Researcher: The binder covers a mostly helical patch on a carrier domain-containing protein from Bacillota, where acidic and hydrophobic side chains sit close together. The binder is an antibody Fv.

The target sequence is: METVNRLKECLHSIGVIFEEDKENFLLSDVVEDSLMFVTLITEMEQEFEIEIPDEYIVPGRLASFKDLVEMVEELSAANE

The starting design is: VH: EVQLVESGGGLVQPGGSLRLSCAASGYTYSNLNIHWVRQAPGKGLEWIGGILINRQITIFSPKFKGRFTISADTSKNTAYLQMNSLRAEDTAVYYCARFGSDPDENYWGQGTLVTVSS VL: DIQMTQSPSSLSASVGDRVTITCRASSSISDSYLHWYQQKPGKAPKLLIYSASNLASGVPSRFSGSRSGTDFTLTISSLQPEDFATYYCQQRWDGSTFGQGTKVEIK

Modelled complex:
């Protein structure tokens, strides 16, 4: 819940529009191009104080909002 | 009404430098992206790179990284394309554009001509 | 990076003909990142189709977009005189890449 809410705030802060009442959605439906995707990654790294390895930043790996939540939780747990 | 206006084009000698500007007006977005695209005479469109003005985050075509840089002045809602070590093949019309997922948020300037000749 | 191979480079067709332009991506990309533009001489490109299949505002219904595998297709169902232009596909997933363009001439 905390991770989900904080990640939604990252999306809001970079101007991404999504359906708030959906539990999951495809990033390709809301993130318009690679510039916005890089911006989202940068925002997430700052918000969660993590470094997102390049192997996550490939086609097919981060397809949905749920994938983002799972990645953040995994990387945050590794830092503890 | 949103407008993008390029300026700074002109004639330059090979090896020279030139800075193009893309001034944005009529928008209320906090996260304005600006992309540079060029078109040589009689040729197709070629993407150079883009910047998110408020965050100063850039992406580049590998072809242009090193010789060209993109920057922005957030207070003026203006993006810049700095072109160095210019060659004859850099002669083109240079456009700035905004790419948005909403079709009504896709804008192009009218372009500025850069001519590199000896 | 992703290459967009566009074909044909040019074509001539009569008013009323069905015209098909194909753009092949070198790797699979989501529909959301594939767009089509129309460009007339001396003008900036104009967005025609966004997200592979959706018409931009004010674009006539004779234009449509579709996909099969890595092949994206722009179709003009009944060519009109004002459709004389060059058409480009664009991907926005890995930086951005345009196809080389298709010049449509009306005879």
């Amino acid at each position: 819940m905390e991770t989900v809410n904080r990640l939604k705030e990252c999306l809001h802060s970079i101007g991404v529009i999504f359906e708030e009442d959906k539990e999951n959605f495809l990033l390709s439906d809301v993130v318009e191009d690679s510039l916005m995707f890089v911006t989202l990654i940068t925002e997430m790294e700052q918000e969660f104080e993590i470094e997102i390895p390049d192997e996550y930043i490939v086609p097919g790996r981060l397809a949905s909002f749920k994938d983002l939540v799972e990645m953040v939780e995994e990387l945050s747990a590794a830092n503890e | 009404e949103v407008q993008l206006v390029e300026s700074g084009g002109g004639l330059v000698q090979p090896g020279g430098s030139l800075r193009l500007s893309c001034a944005a007006s009529g928008y209320t977005y906090s996260n304005l992206n600006i992309h540079w695209v060029r078109q040589a005479p009689g040729k197709g469109l070629e993407w150079i790179g883009g910047i998110l003005i408020n965050r100063q985050i850039t992406i580049f075509s590998p072809k242009f990284k090193g010789r060209f840089t993109i920057s922005a002045d957030t207070s003026k809602n203006t993006a810049y394309l700095q072109m160095n070590s210019l060659r004859a093949e850099d002669t083109a019309v240079y456009y700035c554009a905004r790419f948005g997922s909403d079709p009504d948020e896709n804008y192009w300037g009218q372009g500025t001509l850069v001519t590199v000749s000896s | 990076d992703i290459q967009m191979t566009q074909s044909p480079s040019s074509l001539s067709a009569s008013v009323g003909d069905r015209v098909t332009i194909t753009c092949r991506a070198s790797s699979s990309i989501s529909d959301s990142y594939l767009h089509w533009y129309q460009q007339k001489p001396g003008k900036a490109p104009k967005l025609l189709i966004y997200s592979a299949s959706n018409l931009a505002s004010g674009v006539p219904s004779r234009f449509s977009g579709s996909r099969s595998g890595t092949d994206f297709t722009l179709t003009i169902s009944s060519l009109q005189p004002e459709d004389f232009a060059t058409y480009y596909c664009q991907q926005r997933w890995d930086g951005s890449t345009f196809g080389q363009g298709t010049k449509v001439e009306i005879k």

How does it sit on that surface?

Modeller: Structures and outcomes here are all predictions, with no binding measurements behind them. Numbering runs sequentially along each chain. Binder residues carry VH or VL, and unprefixed ones are the target's. VH CDR-H2 lies on the helix bearing L35, V38, T39 and E43, CDR-H3 meets E32, and the VL loops reach S28, D33, S34 and P59.

Researcher: In the first step, does VH R55F + VL D94L make a weaker binder?

Modeller: Yes, it is predicted to be weaker. VH R55 forms a salt bridge with E43 and a hydrogen bond to the S13 backbone, and phenylalanine can make neither. VL D94 only grazes S34. The variant has no reliable pose, so blaming those lost polar contacts is an inference.

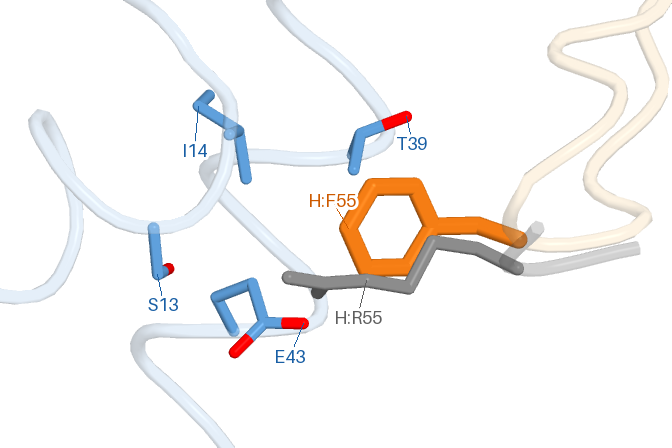
VH R55F beside target S13, I14, T39 and E43, with the old side chain gray, the new one orange and target residues blue. Dashes in these pictures mark polar contacts in a single prediction; the text follows the consensus of the predictions, so the two can differ.

Researcher: Is VH N31I + I59V better, worse or a tie?

Modeller: Worse, by prediction. In CDR-H1, VH N31 hydrogen-bonds to the I14 backbone, which an isoleucine side chain cannot do. VH I59 rests against S34, L35 and V38, and valine is a carbon smaller. The pose is too uncertain to separate their effects.

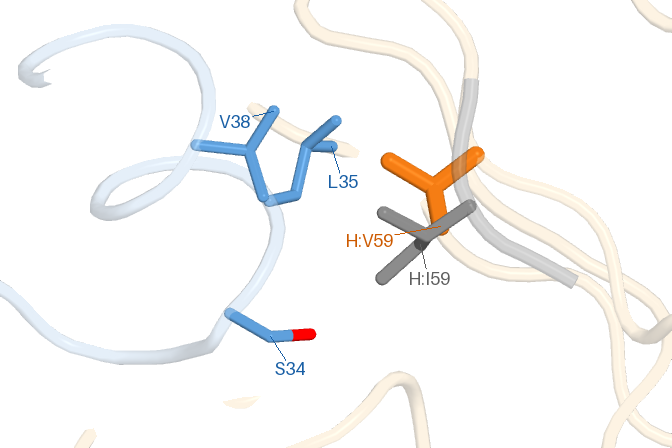
VH I59V with target S34, L35 and V38.

Researcher: Does VH I59W + F99D make the association less stable?

Modeller: Yes, it is modelled as less stable. Tryptophan may crowd the space VH I59 fills, while aspartate puts negative charge near the acidic E32 and D33, which VH F99 only brushes. Without a dependable pose, both explanations are tentative.

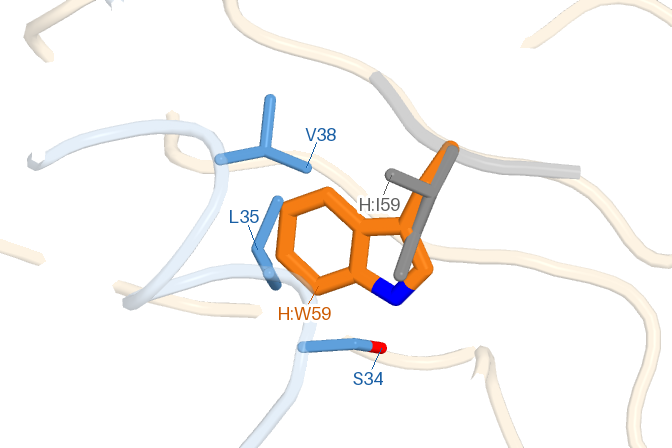
VH I59W with target S34, L35 and V38, the variant laid onto the earlier design's pose.

Researcher: What does VH F99Y + S101K do to binding?

Modeller: Predicted binding is enhanced, and this becomes the current lead. VH Y99 stays marginal to E32 and D33. VH K101 loses the serine's side-chain hydrogen bond to E32 but keeps the backbone bond and the packing. Positive charge may suit this acidic loop, though the contacts show no clear gain and neither swap is isolated.

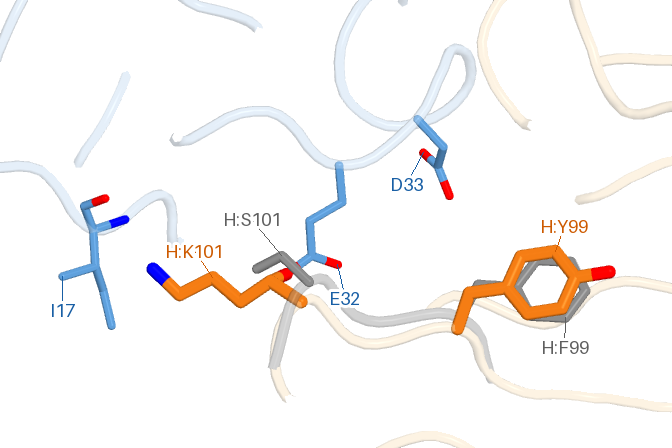
VH S101K and F99Y near target I17, E32 and D33.

Researcher: Does VH I51L + G100Y weaken the current lead?

Modeller: Yes, weaker binding is expected. VH I51 has little contact with L35, and VH G100 little with E32. Replacing glycine with a bulky ring could crowd or reshape CDR-H3, but the model settles on no pose that would confirm it.

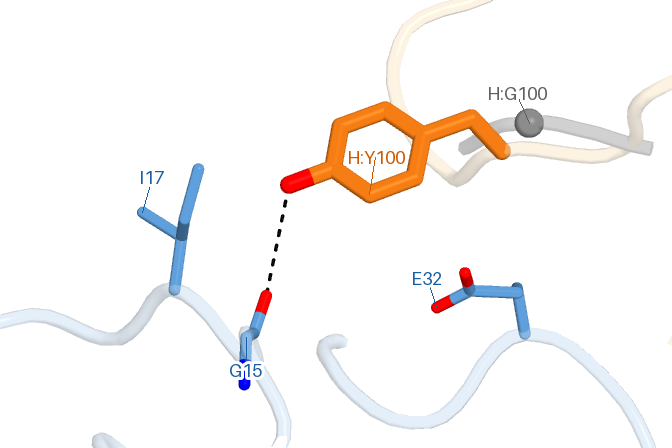
VH G100Y near target G15, I17 and E32.

Researcher: How would you tag VH N33Y?

Modeller: Far better in the prediction, so it is carried forward. Asparagine at this CDR-H1 position hardly reaches L35. Tyrosine lies against L35 and M36 and hydrogen-bonds to the I14 backbone, apparently suiting a hydrophobic patch with a polar edge. VH H35 also gains a hydrogen bond to D33, and VH R55 one to S13, while VH L52 stops packing against T39.

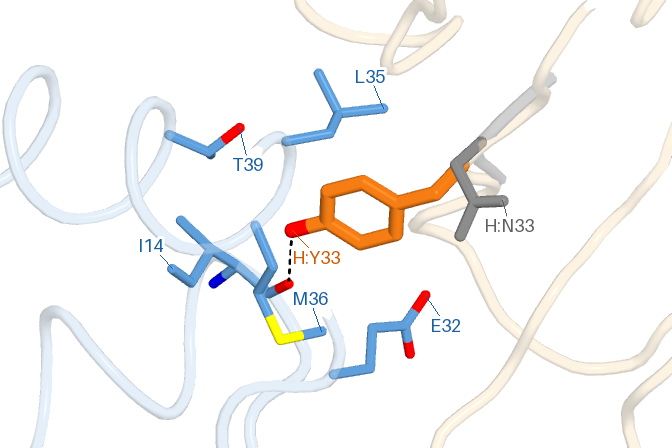
VH N33Y among target I14, E32, L35, M36 and T39.

Researcher: Is the complex less stable with VH I59G?

Modeller: Yes, its computed stability is much lower. Glycine gives up the packing against S34, L35 and V38, leaving only a trace of contact with L35. VH G100 gains a backbone hydrogen bond to E32, but VH R98 loses a salt bridge there. This lone swap suggests that the hydrophobic helix face needs covering.

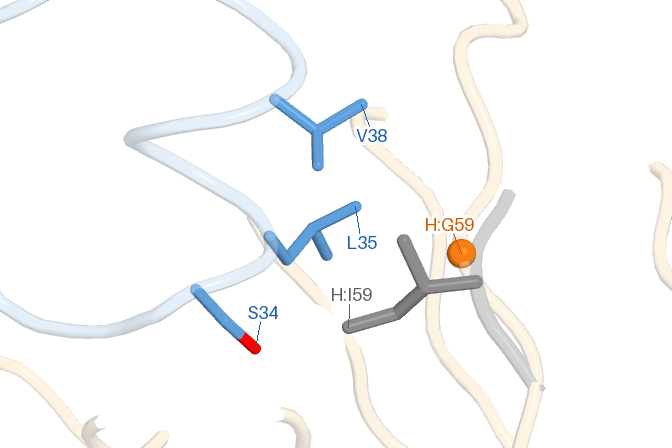
VH I59G with target S34, L35 and V38.

Researcher: Summarise the effect of VH Y33N + VL D31Y.

Modeller: Greatly reduced binding is predicted. VH N33 loses the ring's packing and the bond to I14, and VH N31 and R55 lose hydrogen bonds to S13. New packing by VH L52 on M36 and VH K101 on V31 does not compensate. Neither residue at VL 31 makes steady contact, so the reversal of VH N33Y is the likely cause.

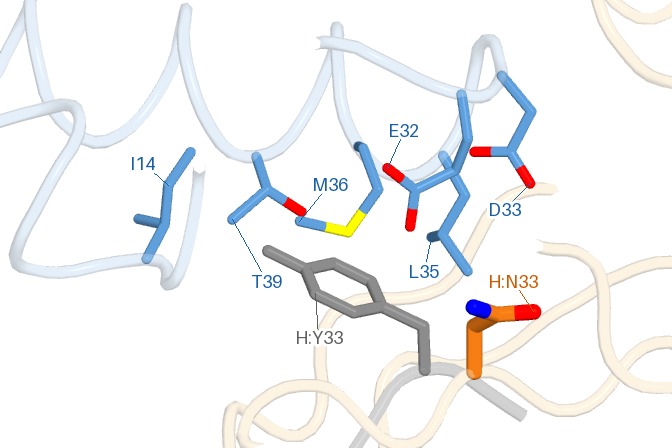
VH Y33N among target I14, E32, D33, L35, M36 and T39.

Researcher: Would VH L52N + R55K give a weaker binder?

Modeller: No, it is predicted to be stronger and becomes the current lead. VH K55 keeps the E43 salt bridge and one hydrogen bond to S13, drops the bond to that residue's backbone, and packs against T39. VH 52 stays peripheral. VH Y33 now also reaches T39, and the VH G100 backbone bonds to E32. The fit may be snugger, but the credit belongs to the pair.

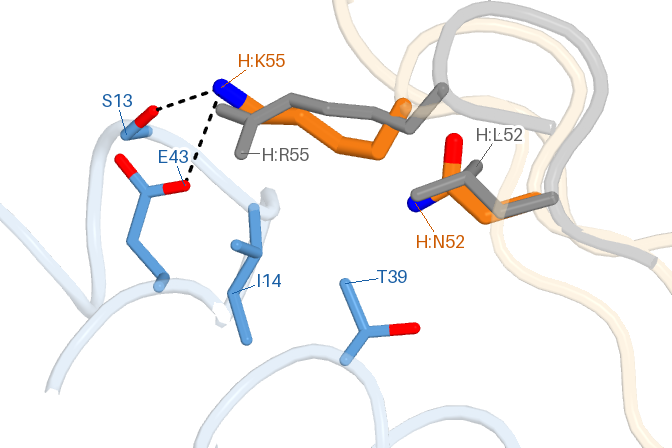
VH R55K and L52N near target S13, I14, T39 and E43.

Researcher: Better, worse or tie for VH Y33N + K101N?

Modeller: Far worse, as modelled. VH N33 holds only L35, losing I14, M36 and T39. In the current lead, VH K101 stretches along D29, V30 and E32 and bonds to the S28 backbone. Asparagine bonds to the D29 and E32 backbones instead, but is shorter and uncharged. VH K55 also loses its bond to S13. Both swaps may contribute.

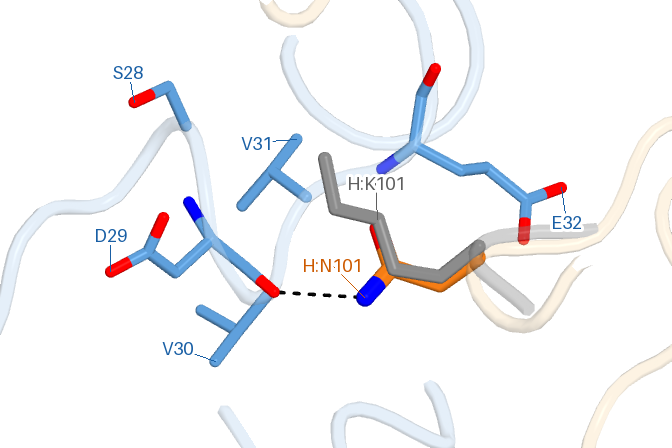
VH K101N beside target S28, D29, V30, V31 and E32.

Researcher: Does VH K55Y + I59V destabilise the association?

Modeller: No, predicted stability is about the same, and the current lead stays. VH Y55 trades the salt bridge for a hydrogen bond to E43 and packs against S13, I14, T39 and E43. VH V59 keeps L35 and V38 but loses S34. A polar partner for E43 may be enough without a charge, although the two effects could be cancelling.

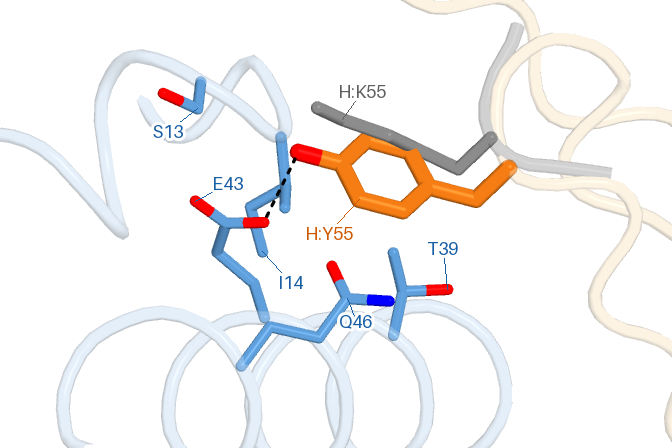
VH K55Y near target S13, I14, T39, E43 and Q46.

Researcher: What is the consequence of VH Y33N + Y99F?

Modeller: Computed binding is reduced. VH N33 keeps L35 and finds a hydrogen bond to E32, but loses I14, M36 and T39. VH N52 picks up T39, while hydrogen bonds from VH K55 to S13 and VH G100 to E32 disappear. Either ring at VH 99 only skims D33, so the missing VH Y33 again seems the main cost.

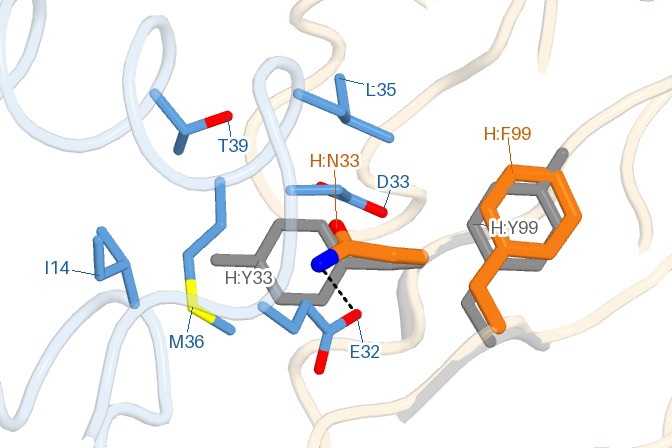
VH Y33N and Y99F near target I14, E32, D33, L35, M36 and T39.

Researcher: Is the binder weaker with VH I51W + VL Y33F?

Modeller: Yes, the model predicts weaker binding. In CDR-L1, VL F33 still packs against S28, E32 and D33, but lacks the hydroxyl that bonds to the V31 backbone. VH W51 has as little contact with L35 as isoleucine does. The lost bond is a plausible cause, though tryptophan could also strain the VH fold.

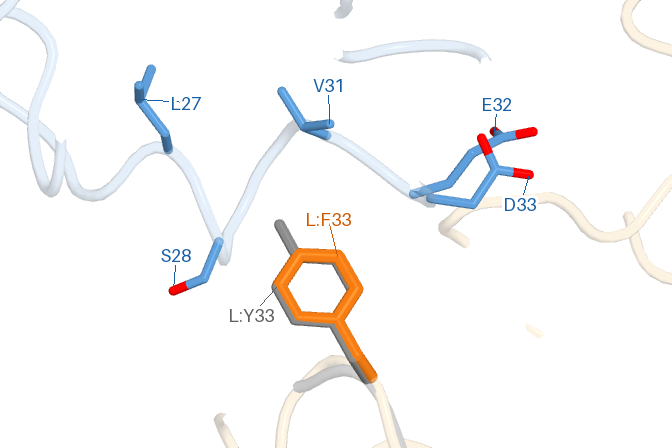
VL Y33F with target L27, S28, V31, E32 and D33.

Researcher: Which tag does VL S30H get?

Modeller: A predicted tie, so it is not kept. Histidine packs against S28, which serine hardly reaches, and VH K55 adds packing against S13. Extra contact at this edge appears to be worth little.

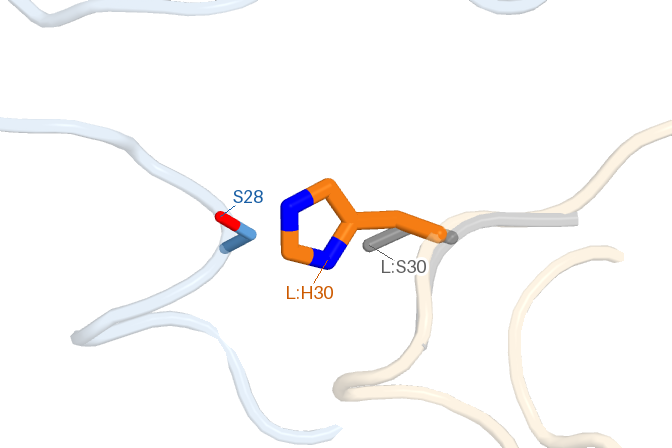
VL S30H beside target S28.

Researcher: Does VH Y99R make the complex less stable?

Modeller: Yes, it is expected to be less stable. Tyrosine only brushes D33, whereas arginine packs against E32 and forms a salt bridge with it. VL R92 gains another with D33. However, the backbones of VH G100 and K101 both lose their hydrogen bonds to E32, and VH K101 leaves V30. The new charge pairs seem to cost more in loop fit than they return.

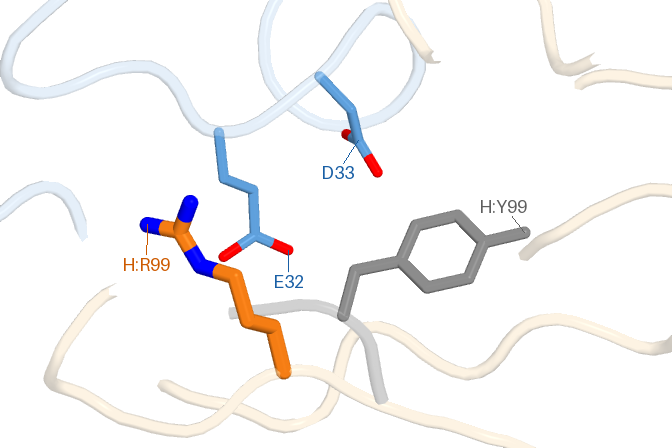
VH Y99R with target E32 and D33.

Researcher: Which design is best overall?

Modeller: The one carrying VH N33Y + L52N + R55K + F99Y + S101K, with VL unchanged. It is predicted to bind far better than the start, and its interface is modelled with confidence.

Its sequence is: VH: EVQLVESGGGLVQPGGSLRLSCAASGYTYSNLYIHWVRQAPGKGLEWIGGININKQITIFSPKFKGRFTISADTSKNTAYLQMNSLRAEDTAVYYCARYGKDPDENYWGQGTLVTVSS VL: DIQMTQSPSSLSASVGDRVTITCRASSSISDSYLHWYQQKPGKAPKLLIYSASNLASGVPSRFSGSRSGTDFTLTISSLQPEDFATYYCQQRWDGSTFGQGTKVEIK

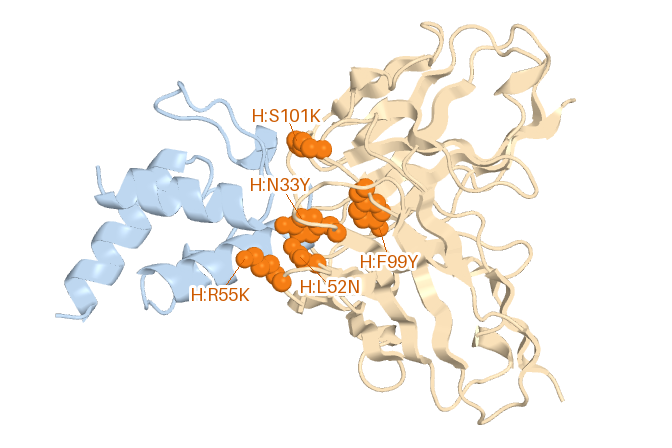
The whole final complex, target pale blue and binder pale orange, with side chains that differ from the start as orange spheres.

Researcher: So what does this target want from a binder?

Modeller: The predictions favor covering the hydrophobic helix face while bonding to the backbone around it. The clearest case is tyrosine at VH 33, spanning L35, M36 and T39 and bonding to I14. VH 59 needs a medium-sized aliphatic side chain over L35 and V38, with VH I57 alongside on T39 and T42.

Evidence from paired swaps is less direct. It favors lysine at VH 55 to meet E43, with tyrosine a possible alternative, lysine at VH 101 along the acidic loop, and tyrosine at VL 33 for the V31 backbone. VL R92 and G95 hold S34 through their backbones, though neither is varied here.

The predictions disfavor asparagine at VH 33 and glycine at VH 59 and, more tentatively, bulk at VH 100 or removal of polar groups that bond to the target. They also disfavor arginine at VH 99, where a salt bridge comes at the expense of CDR-H3's backbone bonds to E32.